Scientist: The target is an ABM domain-containing protein: MNALFATTPEPPYYAAIFTSQRHAGDQGYAAMADRMAELASQQPGYLGAESTRDAQGFGITVSYWVSEAAIHHWKQHAEHQIAQATGHTTWYEHFEVRIAKVERAYRKPA

The starting nanobody, numbered sequentially along its chain, is: QVQLQESGGGVVGPGGSLRLACAFSGRTSGILFVAWFRQTPGEERDFVAAIRWDNGITSYGDFVEGRFTITRDNAKNTVNLQMNFLKPEDTADYYCAAGVRLSPSRLEMYWGQGTQVTVSS

The two are predicted to dock like this:
């Protein structure tokens, strides 16, 4: 359970919300997704991430950042890395990105 | 726990330069990144720059426009912010902060007390 939850500091901080619908088939997705998660964790200002995807390929990934600028720099870096993937393979039928400021947070007491 | 102390603030004319330093003492294990923020009275803190502690990857706020450079000095246990081509709108209190992993389930932000930068118009 603990490995699934991001361990963020006290707010405020920012969330980048990536919601997507996958095509069927892997086509290198799992390997690239693992690589992108590792690269994100190496960026300055990264505070953690949470992700899930259902059996129909609908998924949500939320990453947490100290600033909007950190998200912007990560997005540019991620775009360069993805451009190196085979350009004829598409992984998503659709995706959306939303940027939000987290003003307050709480967790279940242990 | 880690203690942070800023230095290097002061008064400078437009177009001038200043070099801020953030010195670390106490427990420095677990630092993930160091960042600079700035704040003017009555406003929220603005992100200025950050550097990843282990690999040196940096990021900057958009308003920096290539004018500032954040660096880490391992020998002196400091993080520096070189600020060039300063403008009156850069006038603010500048704070350094560290994101520190205290345990697998605990990440905390630690803040210095700030140093004032004034760019006279």
């Amino acid at each position: 359970m603990n490995a699934l939850f991001a361990t963020t500091p006290e707010p405020p901080y920012y969330a980048a919300i990536f919601t997507s619908q996958r095509h069927a088939g892997d086509q290198g997705y799992a390997a690239m997704a693992d690589r992108m998660a590792e690269l994100a964790s190496q960026q300055p200002g990264y505070l953690g991430a949470e992700s899930t995807r259902d059996a129909q390929g609908f998924g949500i990934t939320v990453s947490y950042w100290v600033s909007e600028a950190a998200i912007h720099h990560w997005k540019q870096h991620a775009e360069h890395q993805i451009a190196q993937a085979t350009g004829h393979t598409t992984w998503y039928e659709h995706f959306e990105v939303r940027i939000a400021k987290v003003e307050r947070a709480y967790r279940k007491p242990a | 726990q880690v203690q942070l102390q800023e230095s290097g603030g002061g008064v400078v004319g437009p177009g001038g330069s200043l070099r801020l330093a953030c010195a670390f003492s106490g427990r420095t294990s677990g630092i993930l990144f160091v960042a600079w923020f700035r704040q003017t009275p009555g406003e929220e803190r603005d992100f200025v720059a950050a550097i990843r502690w282990d690999n040196g990857i940096t990021s900057y706020g958009d308003f920096v426009e290539g004018r500032f450079t954040i660096t880490r000095d391992n020998a002196k246990n400091t993080v520096n912010l070189q600020m060039n081509f300063l403008k009156p709108e850069d006038t603010a209190d500048y704070y350094c902060a560290a994101g520190v992993r205290l345990s697998p389930s605990r990440l905390e932000m630690y803040w210095g007390q700030g140093t004032q930068v004034t760019v006279s118009s």

Colleague: Every structure and outcome here is a computed prediction, with nothing measured at the bench.

Scientist: Would swapping the starting nanobody for the CDR2 mutant R52K improve binding?

Colleague: Yes, a large predicted improvement, so it becomes the reference. Like arginine, lysine hydrogen-bonds to the target's S41 backbone and rests against Q42 and P44. Binder A50 and I57 gain contacts with target P44 and Q42, respectively, while binder Y60 loses its backbone hydrogen bond to target H73. The slimmer lysine may let its neighbours settle closer.

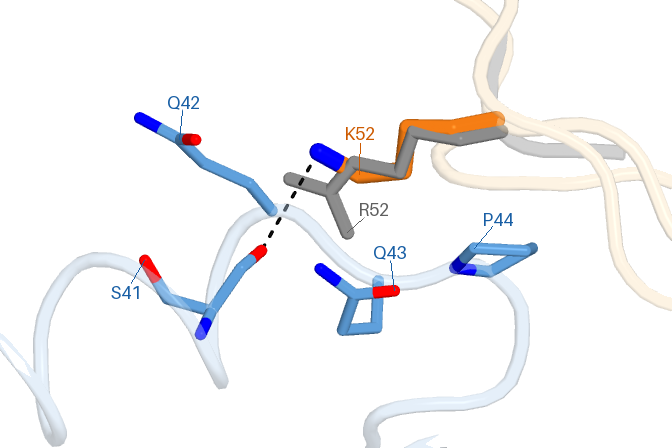
R52K beside target S41, Q42 and P44, with the old side chain gray, the new one orange and target residues blue. Throughout, dashed lines are the polar contacts of just the one model drawn; some don't hold up in repeat predictions, and the text doesn't count them.

Scientist: I'm deciding whether to order F33N, in CDR1. Does it bind better or worse than the reference?

Colleague: Far worse; predicted binding drops sharply. Phenylalanine lies against target P44, G45, L47 and V66, a largely nonpolar patch that probably suits a small amide poorly. The mutant cannot be placed reliably.

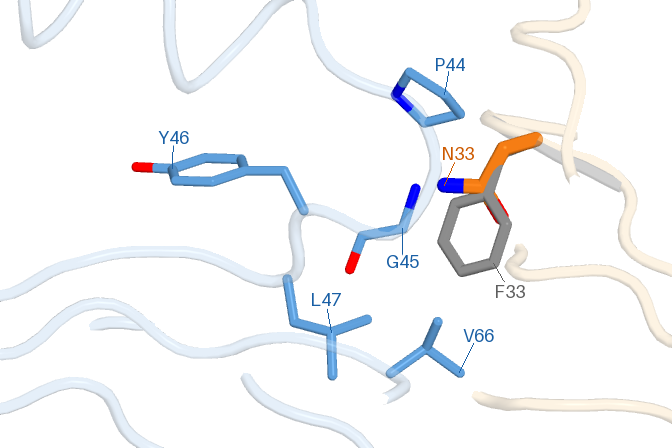
F33N laid onto the earlier pose, near target P44, G45, L47 and V66.

Scientist: What verdict would you give F33V?

Colleague: Strongly unfavourable for modelled binding, with no dependable pose. Valine is nonpolar but shorter than phenylalanine, which suggests that this patch needs reach or a flat ring as well as hydrophobicity.

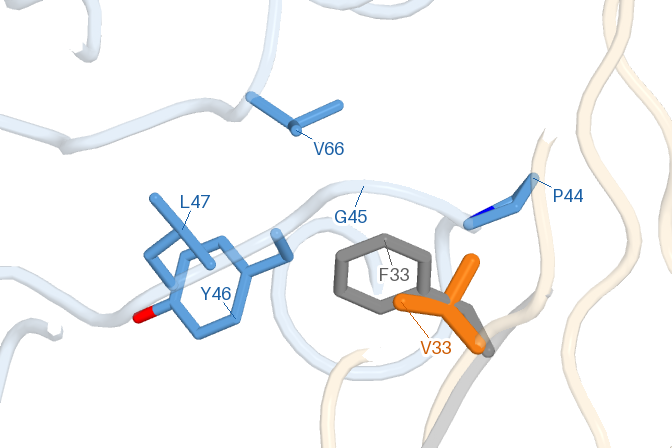
F33V laid onto the earlier pose, near target G45, L47 and V66.

Scientist: Would switching to F33P improve our hit?

Colleague: No, a large predicted setback, and the binding mode is uncertain. Proline removes the aromatic surface and restricts the backbone, so it may also distort CDR1.

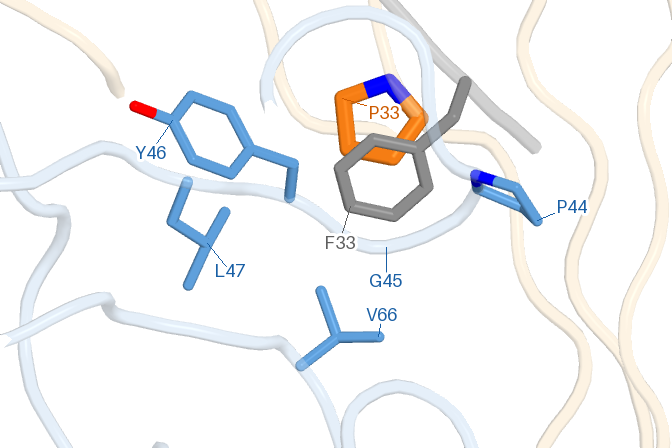
F33P with target P44, G45, L47 and V66.

Scientist: Does K52N/G99L, spanning CDR2 and CDR3, bind better or worse?

Colleague: Much worse in the prediction, with no convincing placement. Asparagine may be too short to reach the target's S41 backbone, while leucine adds bulk where glycine has no stable target contact. Either mutation could be responsible.

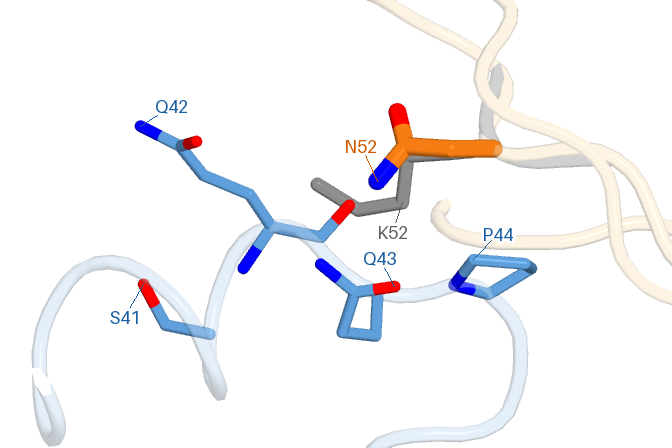
K52N laid onto the earlier pose, near target S41, Q42 and P44.

Scientist: What is the verdict on S59D, in CDR2?

Colleague: Favourable; predicted binding goes up, and R52K/S59D becomes the reference. Serine and aspartate both sit against target H73. A carboxylate might complement that histidine electrostatically, but the unchanged contacts don't explain the gain.

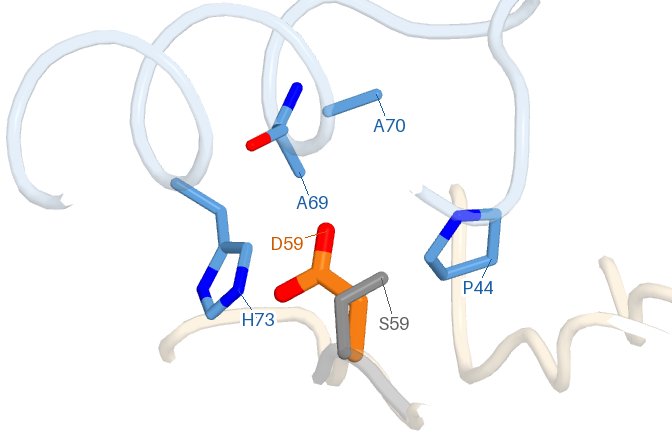
S59D with target P44, A69, A70 and H73.

Scientist: Would adding I57T, in the same loop, be an improvement?

Colleague: No, a predicted setback. Threonine still touches target P44, but binder K52 and N55 lose their hydrogen bonds to the target backbone at S41 and Q42, and binder L107 leaves target L47. Isoleucine's larger nonpolar surface may steady the loop against the proline.

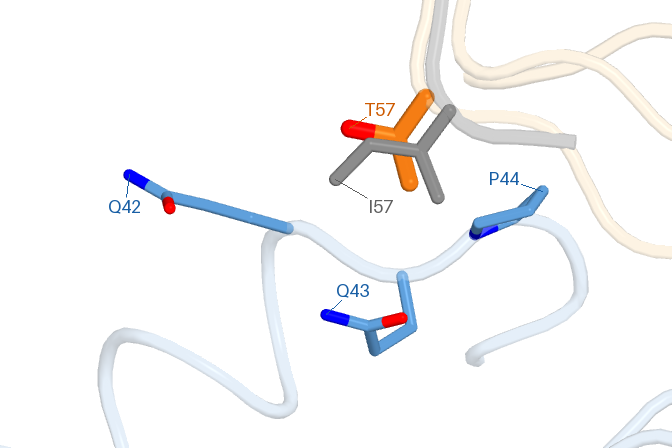
I57T with target Q42, Q43 and P44.

Scientist: If I order A50Y, also in CDR2, should I expect better or worse binding?

Colleague: Worse; expected binding drops. Tyrosine keeps alanine's contact with target P44, reaches G45 and hydrogen-bonds to its backbone, and binder D59 also meets P44. However, binder F33 loses those same two target residues, and K52 loses its bond to target S41. The bulky ring seems to gain contacts at its neighbours' expense.

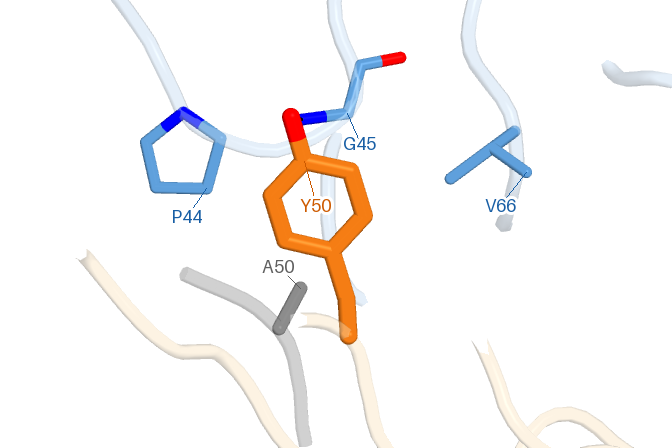
A50Y with target P44, G45 and V66.

Scientist: How would you judge D59M/G99A?

Colleague: Favourable; computed binding rises, making R52K/S59M/G99A the reference. Where aspartate meets only target H73, the long, flexible methionine also covers the nonpolar P44, A69 and A70. Binder A99, like glycine, makes no lasting target contact. Binder L107 gains target T7 and T8, while binder M109 loses target V66. Methionine's packing is a plausible cause, but alanine could help by stiffening CDR3, so neither gets sole credit.

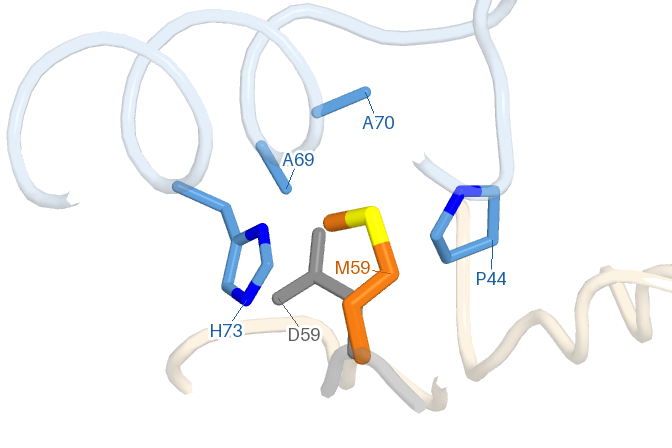
D59M with target P44, A69, A70 and H73.

Scientist: Would the CDR3 mutant L107Y improve on that?

Colleague: No, a major setback in predicted binding. Leucine nestles against target T7, T8, P9 and L47, whereas tyrosine retains only P9 and L47. Its rigid, larger ring probably fits this spot less well than a branched aliphatic chain.

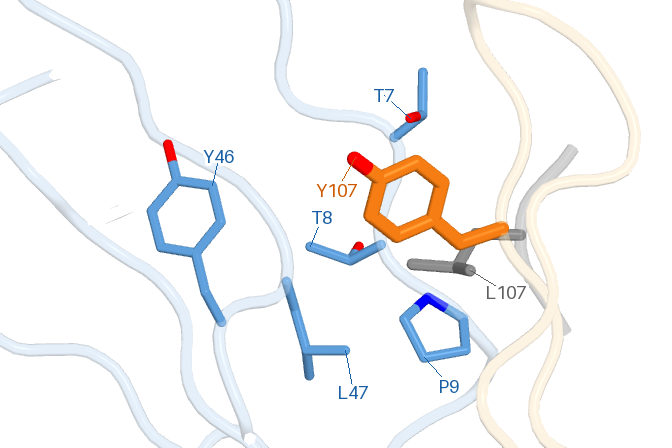
L107Y with target T7, T8, P9 and L47.

Scientist: Is F33Y/K52N a better or worse binder than the reference?

Colleague: Far worse, as modelled, and no trustworthy pose emerges. Tyrosine adds a hydroxyl to the ring that covers target G45, L47 and V66, and asparagine shortens the side chain that bonds to target S41. Neither mutation appears alone, so their effects can't be separated.

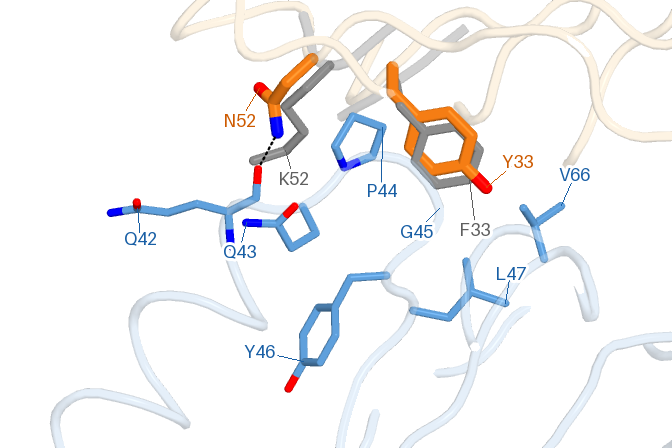
F33Y/K52N with target Q42, P44, G45, L47 and V66.

Scientist: Your verdict on P104D, in CDR3?

Colleague: Neutral; predicted binding is flat, and the reference keeps proline. Both residues hydrogen-bond to target T7 through their own backbone, which may be why the side chain matters little.

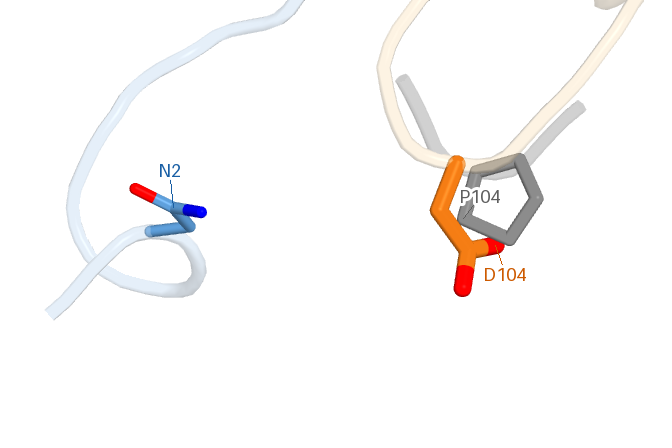
P104D with target N2.

Scientist: Would moving to A50V/S105N help?

Colleague: No, a computed setback. Valine presses on target P44, which alanine only grazes in this reference, while binder M59 loses that proline and K52 loses its bond to target S41. In CDR3, either residue at 105 merely brushes target T7 and R107. Crowding at position 50 would echo A50Y, though the pair doesn't isolate it.

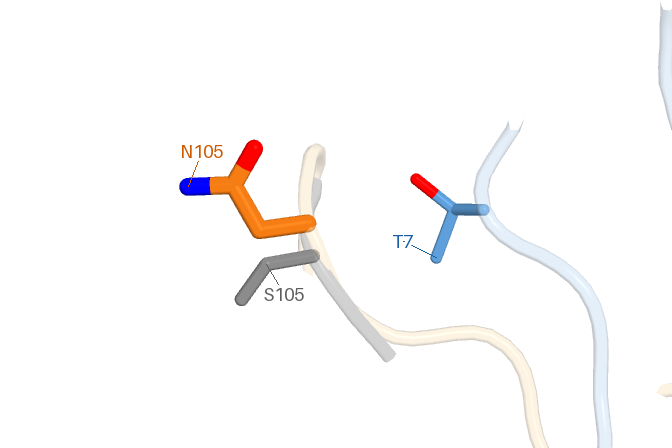
S105N with target T7.

Scientist: I'm considering E108D, in CDR3. Better or worse?

Colleague: Neither; it's predicted to bind about the same and isn't kept. Both acidic residues only skim target P9, so shortening the side chain appears to cost little.

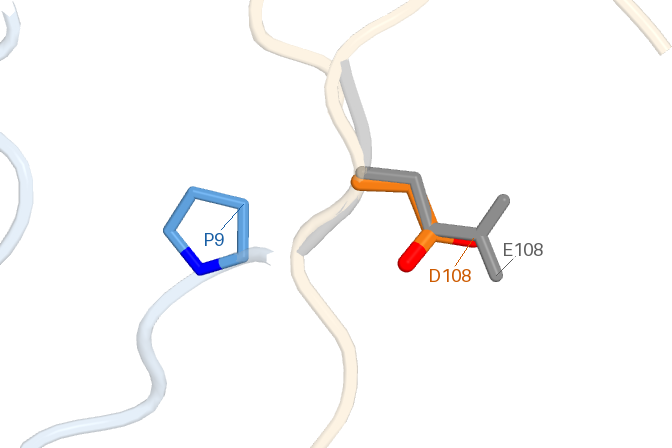
E108D with target P9.

Scientist: How do you rate N55Y/R106K?

Colleague: Unfavourable; modelled binding goes down. In CDR2, tyrosine leans on target Q42 but gives up asparagine's hydrogen bond to its backbone. In CDR3, lysine, like arginine, scarcely reaches target T7, and binder L107 loses contact with that threonine. The missing hydrogen bond is a plausible cause, although R106K may contribute.

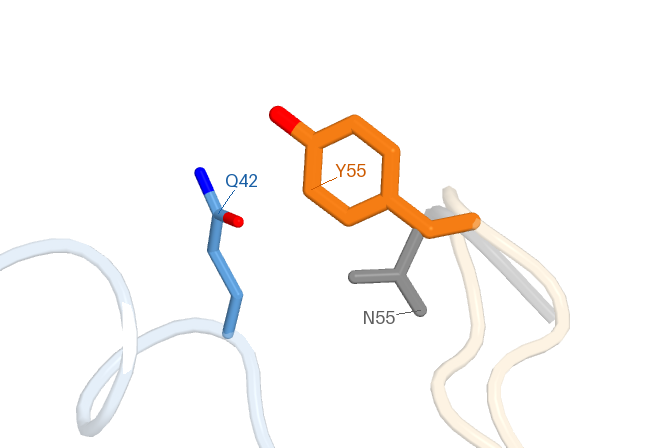
N55Y with target Q42.

Scientist: Would swapping the reference for S105A improve things?

Colleague: No, the prediction is a lateral change, so serine stays. Both residues sit at the fringe of target T7 and R107, suggesting that the hydroxyl adds little.

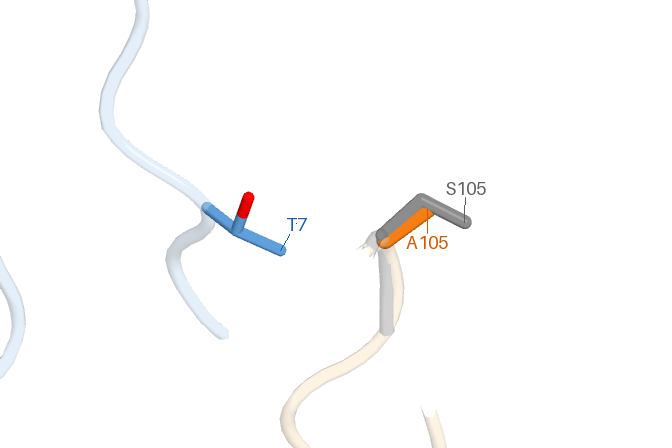
S105A with target T7.

Scientist: Does E108I bind better or worse?

Colleague: Neither; expected binding is about the same, and glutamate stays. Isoleucine loses even the faint contact with target P9. Together with E108D, this suggests that neither charge nor exact shape matters much here.

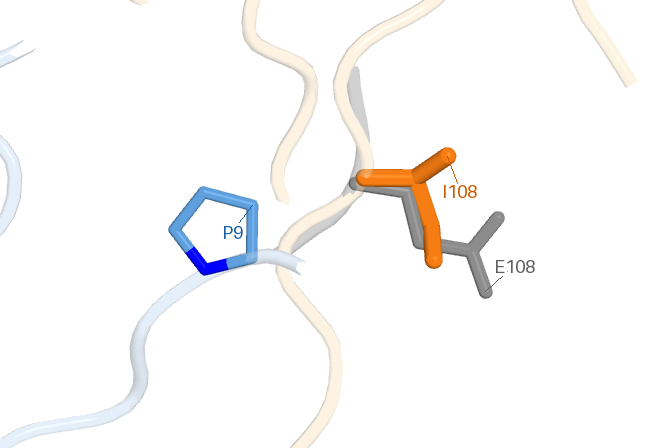
E108I with target P9.

Scientist: Which design comes out best overall?

Colleague: R52K/S59M/G99A, which is predicted to bind far better than the starting nanobody, with moderate confidence in its modelled interface. Its sequence is: QVQLQESGGGVVGPGGSLRLACAFSGRTSGILFVAWFRQTPGEERDFVAAIKWDNGITMYGDFVEGRFTITRDNAKNTVNLQMNFLKPEDTADYYCAAAVRLSPSRLEMYWGQGTQVTVSS

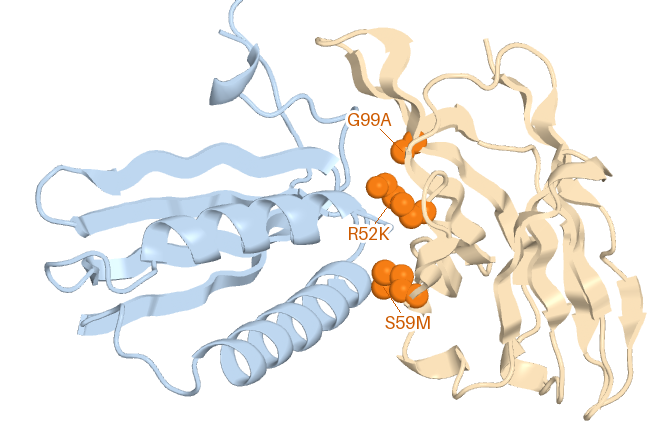
The final complex, with the target pale blue, the binder pale orange and the side chains that differ from the start as orange spheres.

Scientist: What does this target want from a binder?

Colleague: The predictions favour close nonpolar packing around the target's P44 to L47 stretch and V66, bordered by hydrogen bonds to its backbone. On the binder, that means phenylalanine at 33, isoleucine at 57, and leucine at 107, which also reaches target T7 to P9. Lysine at 52 and asparagine at 55 supply the bonds to target S41 and Q42. At binder position 59, facing target H73, aspartate beats serine, and methionine paired with A99 does better still.

The binder's framework adds F37 and F47 around target V66, and a salt bridge from E44 to target K101, while M109 in CDR3 covers target P9. No mutant tests those positions.

The predictions argue against a smaller residue at binder position 33, threonine at 57, tyrosine at 107 and added bulk at 50, where new contacts come with the loss of existing ones. Positions 104, 105 and 108 tolerate the single mutations tried but gain nothing from them. The favoured designs keep the hydrophobic fit snug and the CDR2 hydrogen bonds intact.